Minibinder design against polyhydroxyalkanoic acid synthase

The target was a 107-residue sequence from Alphaproteobacteria, annotated as polyhydroxyalkanoic acid synthase and possibly a single domain of it. Its site was a largely hydrophobic surface of helices and strands, with some basic side chains. The binder was a 78-residue protein with three helices.

Target sequence: MSNPLVIDIPHKLDRAEVRRRMAAKVGDLPKHIPGGMAEVRSSWPSEDRMNVVVSAMGQDVVCDLDVQDHLVRVSLVLPPLLGMMSGMIEAVVRERGRSVLEDKRKD

Starting binder: NNNEENEEDALESQIEFIILMIIILLIGQKVAEKKAKKKGEQAAPAFMASVIEKIAETGGDPDKMEKLMEELVKEANQ

The two are predicted to dock like this:
Amino acid sequence: MSNPLVIDIPHKLDRAEVRRRMAAKVGDLPKHIPGGMAEVRSSWPSEDRMNVVVSAMGQDVVCDLDVQDHLVRVSLVLPPLLGMMSGMIEAVVRERGRSVLEDKRKD
Amino acid sequence: NNNEENEEDALESQIEFIILMIIILLIGQKVAEKKAKKKGEQAAPAFMASVIEKIAETGGDPDKMEKLMEELVKEANQ
């Protein structure tokens, strides 16, 4: 699909806690990015919408994170080659999200 | 005993995974462009498929994803 990639991440928190956790996690991301490989910048264009701009190799991807009552909706538009592969990318993200949920059920 | 690491961290963990994945994909795309110039346009999607597979193999572990970034940056510069 050449349309935006949309990923819904479920949660059981209230919105204020989600916003706090999102801001903290994004602020800590540079700890996992060796210097100079990429930049991650964030802003909140409105109370429940976060923009995260990911820059690497002279390219930018803008992620829109929409905080809702039971999920965060992540929308991003990938460059053309990656957009052609969005189905594979979505499958990896979806499987990873499912795997996290299965770990929660093992007790 | 103690800590079951917070299962409620699934939200943050998935956000982290998505963002680190984007970085890896952008770096990998640079390598894929080089391969397309050398071996023809079909080499780029094939390489990107392998990158996506490697991302899946990390399980979303940030340390493994960081190592994948470093490997791809090295390849992009060579």

All structures and binding changes here were computed, and none was checked by measurement. Each step applied mutations to the working design, the best binder so far, which was replaced only when a variant improved on it.

1. The L11R, I18T, I52K and E70D variant was predicted to perform far worse than the working design. In binder helix 1, Arg11 left Leu11's place against target Ile9, Val18 and Val72 for Pro10 and His11, and Thr18 lost target Ile7. In helix 2, Lys52 lost target Met85 and Ile89. Putting polar groups on these hydrophobic patches probably cost packing.

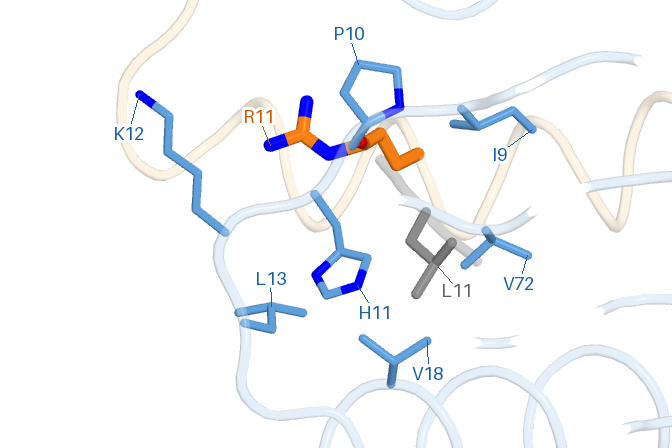
L11R near target Ile9, Pro10, His11, Val18 and Val72, with the old side chain gray, the new one orange and the target blue. The close-ups each come from a single predicted structure, whose polar contacts are dashed; the description keeps to bonds found in a majority of the models.

2. Predicted binding after A10P, S13A and Q14M was about the same. Binder positions 13 and 14 lost their hydrogen bonds to target Arg96 and the Val93 backbone. However, Pro10 packed against target Val100, Leu101 and Lys104, and Met14 against Ile9, Arg96 and Gly97. Nonpolar contact may have made up for the lost bonds.

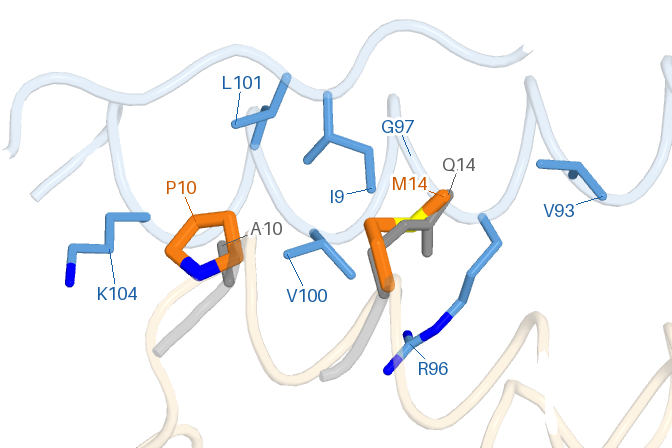
Q14M and A10P near target Ile9, Arg96, Gly97, Val100 and Leu101.

3. Computed binding strength for E7Y, L11E, F17N and M48D was far lower than for the working design. Binder Glu11 lost target Val18 and Val72, Asn17 gave up Phe17's packing on target Val92 and Val93, and Asp48 made no lasting contact where Met48 had covered target Leu81, Leu82 and Met85. Polar side chains again seemed poor substitutes for hydrophobic ones.

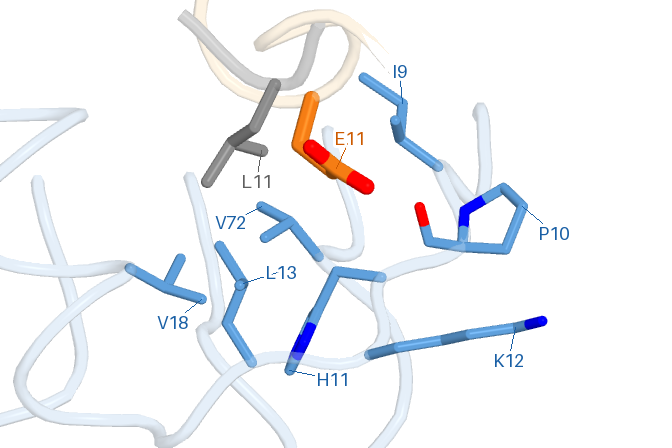
L11E near target Ile9, Pro10, His11, Val18 and Val72.

4. With A10Y, S13Q, I22W and I52M, the modelled grip on the target loosened. Binder Trp22 added target Val62, Cys63 and a hydrogen bond to the Val77 backbone, and Tyr10 also gained contacts. Meanwhile binder Ile23 lost target Ala38 and Leu26 lost target Ala56. The bulky indole may have displaced its neighbors from the strands.

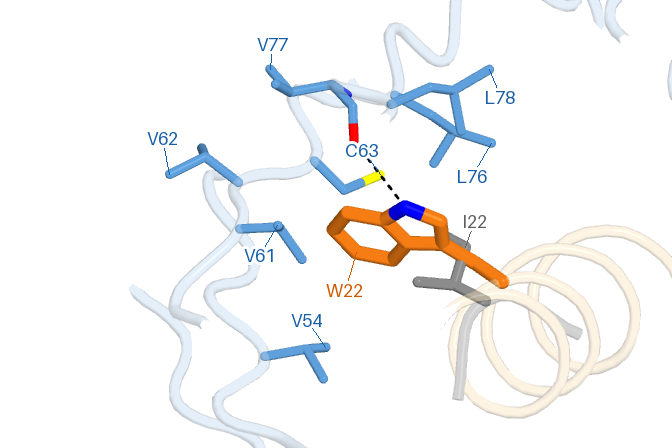
I22W near target Val54, Val61, Cys63, Leu76 and Val77.

5. The I15V, F17W and A56Y form was predicted to perform worse than the working design. Binder Val15 lost target Met22, Trp17 kept the same partners as Phe17, and Tyr56 reached target Glu95. Binder Ser13 lost its hydrogen bonds to target Arg96. The larger rings may have crowded that target helix, though neither was tested alone.

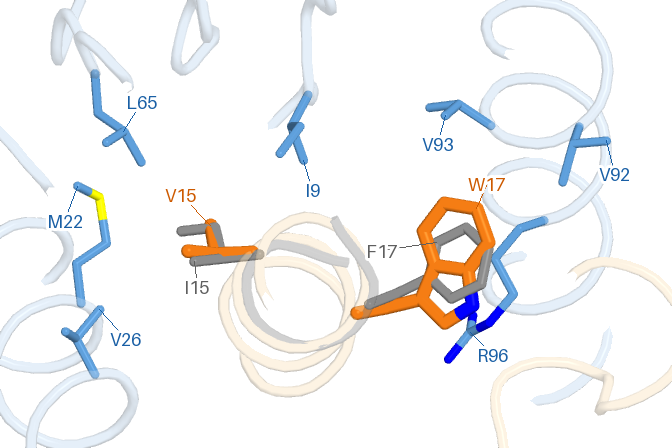
F17W and I15V near target Met22, Leu65, Val92, Val93 and Arg96.

6. Binding after A10W, I15K, F17W and I27K was computed to be weaker. The binder shifted on the target. Its Lys15 met target Met50 instead of Met22 and Leu65, its Trp10 lay against target Arg21, and its Leu11 lost target Ile9 and Val18. A charge in Ile15's hydrophobic seat could have prompted the move.

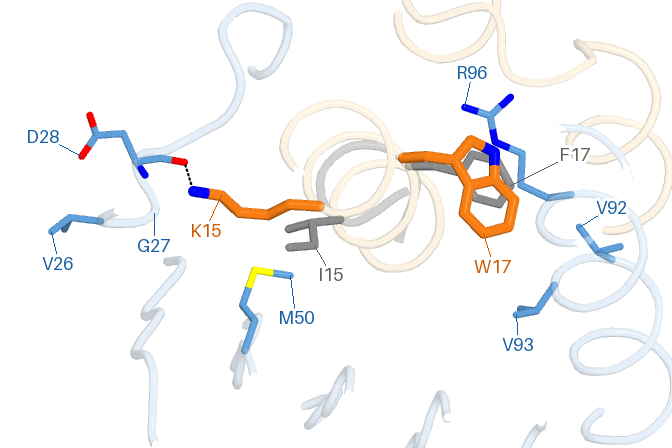
I15K and F17W near target Met50, Val92, Val93 and Arg96, with the old binder laid onto the new pose.

7. Predicted binding strength for E8D, E16D, F17S and I27F fell far below that of the working design. Binder Asp8 kept the salt bridge to target Arg21, but Asp16 lost the one to target Lys25. Binder Ser17 hydrogen-bonded to target Arg96 while abandoning Val92 and Val93. Losing that aromatic cover was a plausible cause, despite wider contacts from binder Phe27.

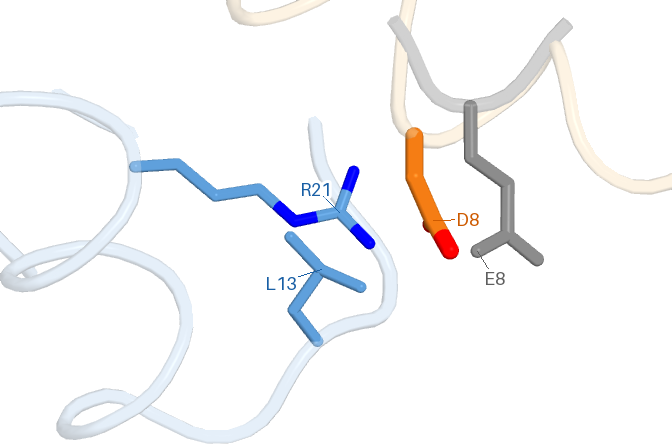
E8D near target Leu13 and Arg21.

8. The grip of the E8D, Q14E, I18A and L26F variant was predicted to loosen. Binder Glu14 lost Gln14's hydrogen bonds, and Ala18 only grazed target Ile7 and lost Val93. Binder Phe26 traded target Ala56 and Gln59 for Leu76 and Leu82. Alanine was probably too small to fill Ile18's space.

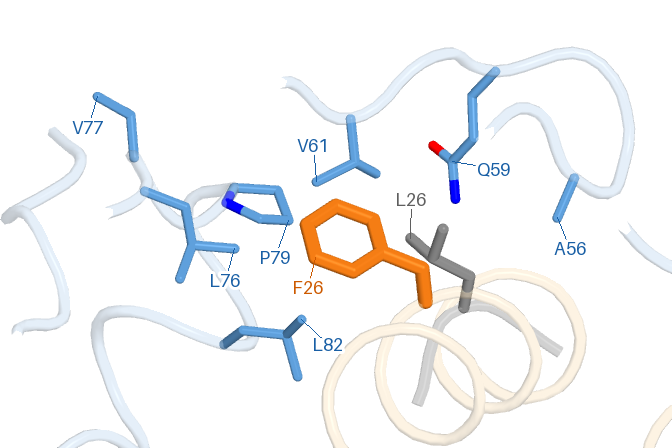
L26F near target Ala56, Gln59, Val61, Leu76 and Leu82.

9. In the models, the E7D, L11S, L25V and L26M form performed worse than the working design. Binder Ser11 lost target Val18 and Val72, and Val25 no longer reached target Ile89. Binder Met26 spread along the target strands, but this apparently did not offset the smaller side chains or the lost salt bridges to target Arg21 and Lys25.

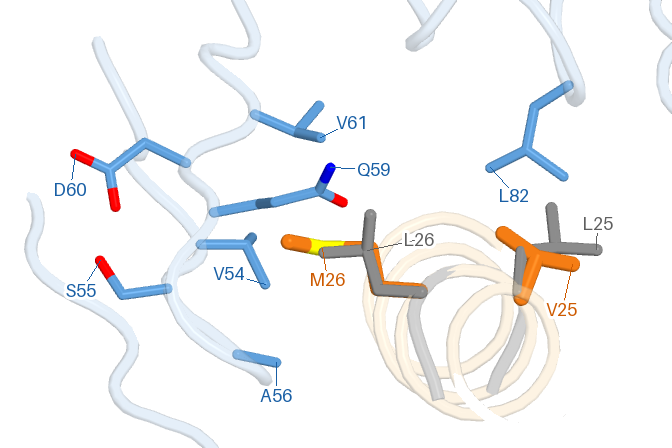
L26M and L25V near target Val54, Ala56, Gln59, Val61 and Leu82.

10. Binding after S13H, E16N and L20F was expected to be weaker. Binder His13 dropped the hydrogen bonds to target Arg96, Asn16 lost target Leu29 and the Lys25 salt bridge, and Phe20 lost target His32. Contact thinned at every mutated position, so no single cause stood out.

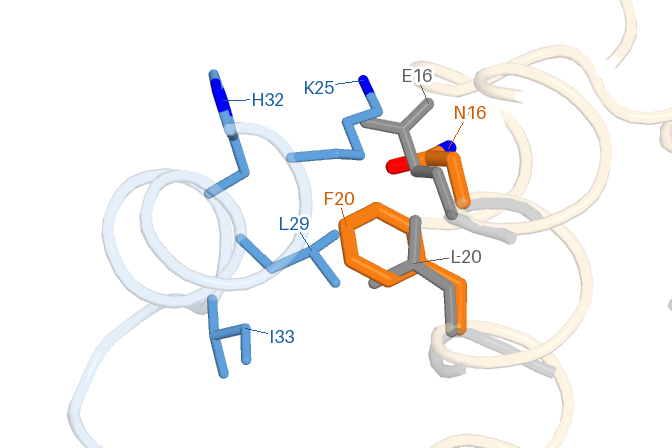
L20F and E16N near target Lys25, Leu29 and His32.

11. Modelled binding strength for Q14W, F17D and E70I was lower than for the working design. Binder Trp14 added packing on target Ile7 and Gly97, and Ile70 kept Glu70's partners. Binder Asp17 formed a salt bridge with target Arg96 but left Val92 and Val93. The charge pair seemed an inadequate replacement for the phenyl ring.

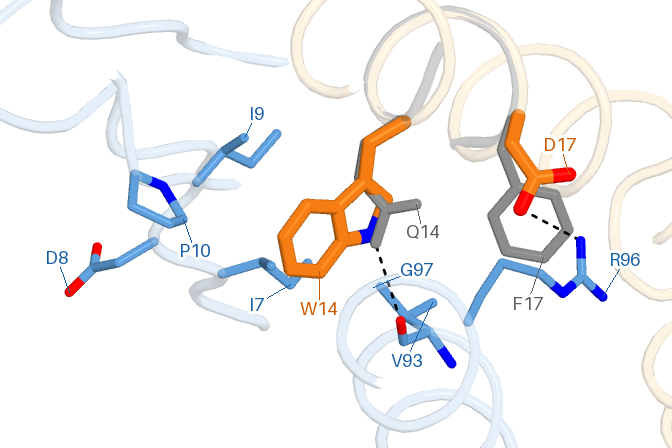
Q14W and F17D near target Ile7, Ile9, Val93, Arg96 and Gly97.

12. With E16M, F17Y, Q29L and I52R, the predicted grip slackened. Binder Tyr17 lost target Val93, Leu29 could not keep Gln29's hydrogen bond to target Gln59, and Arg52 retained only target Met88. As with lysine in step 1, a charge at binder position 52 likely suited target Met85 and Ile89 poorly.

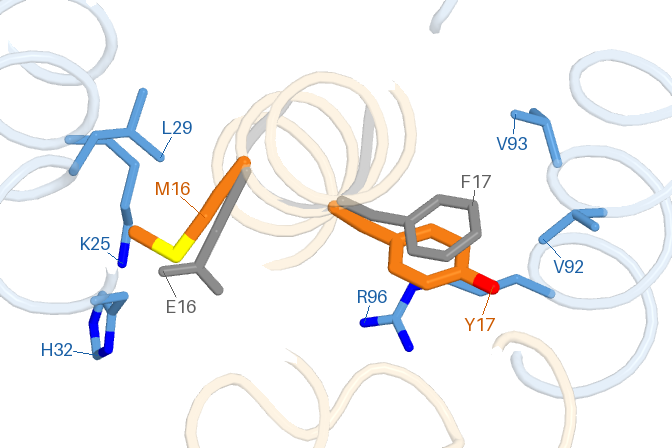
E16M and F17Y near target Lys25, Leu29, His32, Val92 and Arg96.

13. The E12L, I15S and L25F form was computed to perform worse than the working design. Binder Leu12 lost the salt bridge to target Arg21, and Ser15 lost target Leu65. Binder Phe25 gained no new partners, while nearby Gln29 came off target Leu81 and Leu82. A small polar residue at position 15 or crowding at 25 could have been responsible.

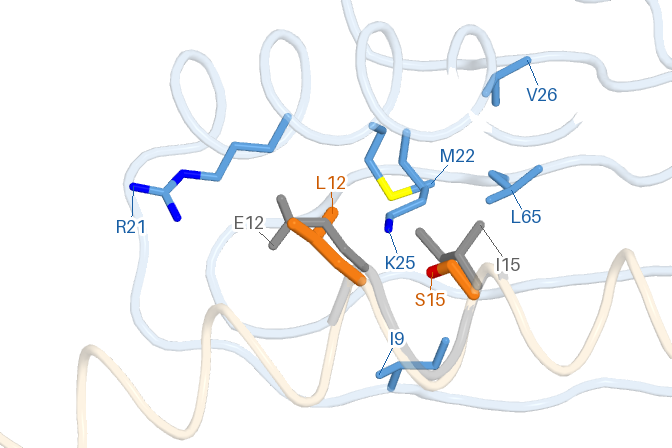
E12L and I15S near target Arg21, Met22, Lys25 and Leu65.

14. Predicted binding after I15V, L20I, I23V and A49V was essentially unchanged. Binder Val15 kept only target Leu65 and Val23 only target Ala38, while positions 20 and 49 held their partners. Binder Met69 gained target Ile33 and Met37. These modest aliphatic swaps appeared tolerable, suggesting that I15V alone did not explain step 5.

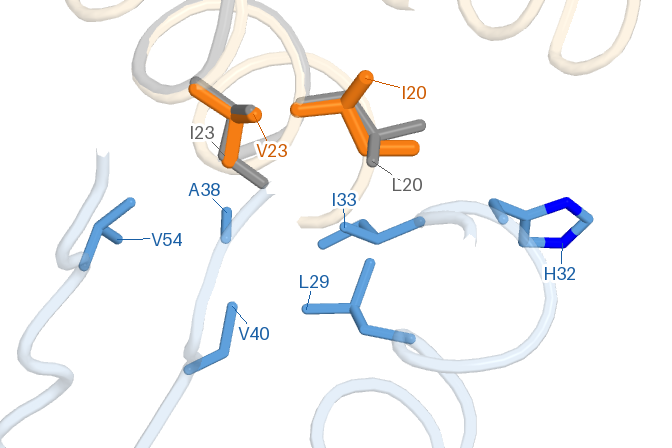
I23V and L20I near target Leu29, His32, Ile33, Ala38 and Val54.

15. Expected binding strength for A10Q, L25E, L26I and D63P was below that of the working design. Binder Glu25 placed a carboxylate against target Leu82 and Ile89, which offered no countercharge and probably made it costly to bury. Binder Ile26 also lost target Gln59 and Pro79.

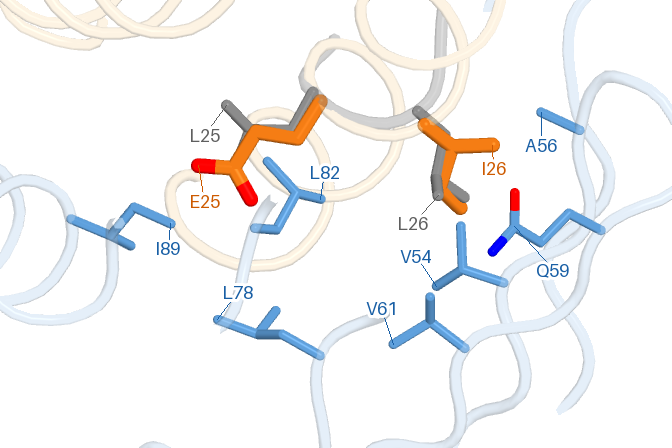
L26I and L25E near target Ala56, Gln59, Val61, Leu82 and Ile89.

16. The modelled grip of the I22A, E66R and V73Y variant tightened. Binder Ala22 kept target Val54 and Val61, and binder Ile18 took over target Leu76. In helix 3, Tyr73 reached target Met57 as well as Met37, while Arg66 stayed on target Pro34. Less bulk at position 22 may have let helix 1 settle, consistent with step 4, but no mutation was isolated. This variant became the working design.

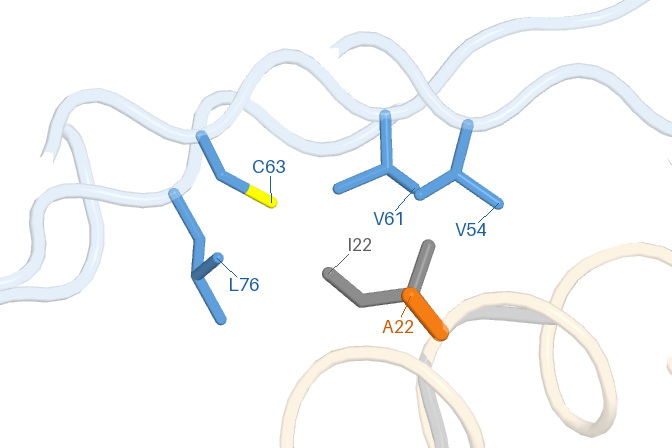
I22A near target Val54, Val61, Cys63 and Leu76.

17. The E7R, A10Q, P62V and Y73H form was predicted to perform on a par with the new working design. Binder Arg7 lost Glu7's salt bridge to target Lys12, and His73 lost target Met57, while Val62 picked up target His32. The lost contacts seemed either dispensable or compensated, and the working design stayed.

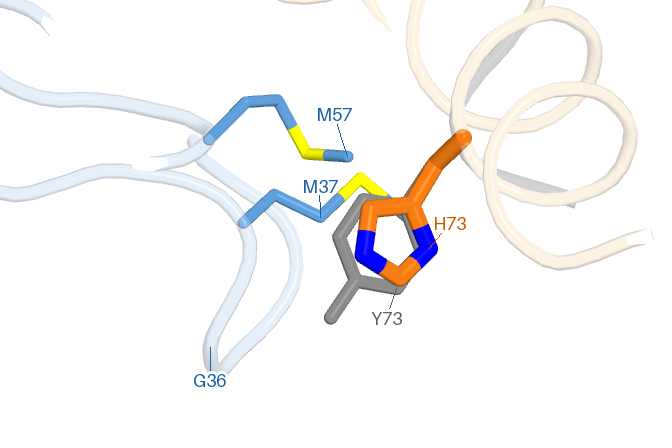
Y73H near target Gly36, Met37 and Met57.

18. Binding after E12S, E16R, I23A and E41M was predicted to be stronger. Binder Ser12 and Arg16 gave up salt bridges to target Arg21 and Lys25, and Arg16 sat near the like charges of target Lys25 and Arg96. Binder Asp9 and Glu8 now paired with target Arg21 and Lys25, respectively, and Met41 made no lasting contact. Binder Ala23 only brushed the strands, but Ile19 gained target Val40 and Val52, and Leu20 gained target Ile33. Closer seating may have helped, though the contacts did not fully explain the gain. These mutations were kept.

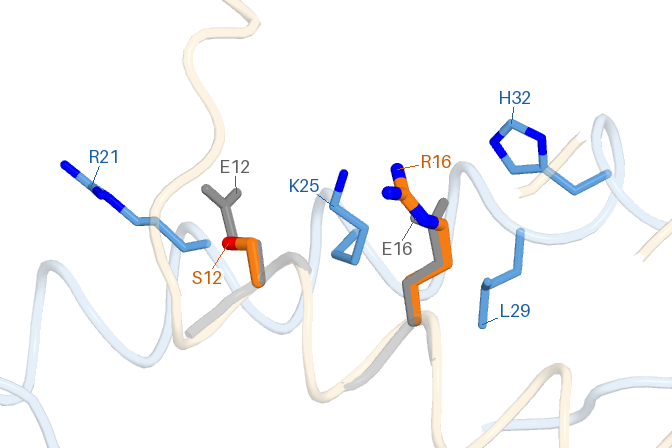
E16R and E12S near target Arg21, Lys25, Leu29 and His32.

The best design overall came from step 18 and carried E12S, E16R, I22A, I23A, E41M, E66R and V73Y. It was predicted to bind better than the starting binder, with a confidently modelled interface.

Final binder: NNNEENEEDALSSQIRFIILMAAILLIGQKVAEKKAKKKGMQAAPAFMASVIEKIAETGGDPDKMRKLMEELYKEANQ

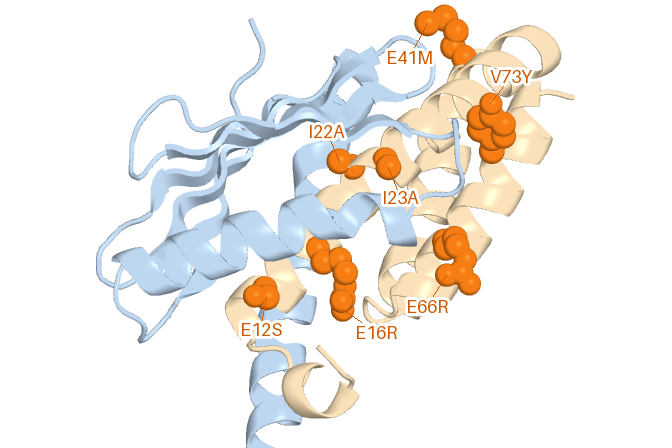
The final complex, with the target pale blue, the binder pale orange and the side chains that differ from the start as orange spheres.

For this target, the predictions favored a hydrophobic face on binder helix 1. It had Leu11 against target Ile9, Val18 and Val72, isoleucine or valine at position 15 against target Leu65, and Phe17 and Ile18 around target Val93. Binder Leu25, Met48 and Ile52 covered the target patch from Leu81 to Ile89, and binder Leu26 lay on the strands. The favored combinations put alanine at binder positions 22 and 23, with helix 3 covering target Pro34 and Met37.

Individual salt bridges and the hydrogen bonds to target Arg96 appeared replaceable. The predictions argued against polar or charged residues at binder positions 11, 15, 17, 18, 25, 48 and 52, and against tryptophan at 17 or 22. Because mutations always came in groups, these preferences remained inferences.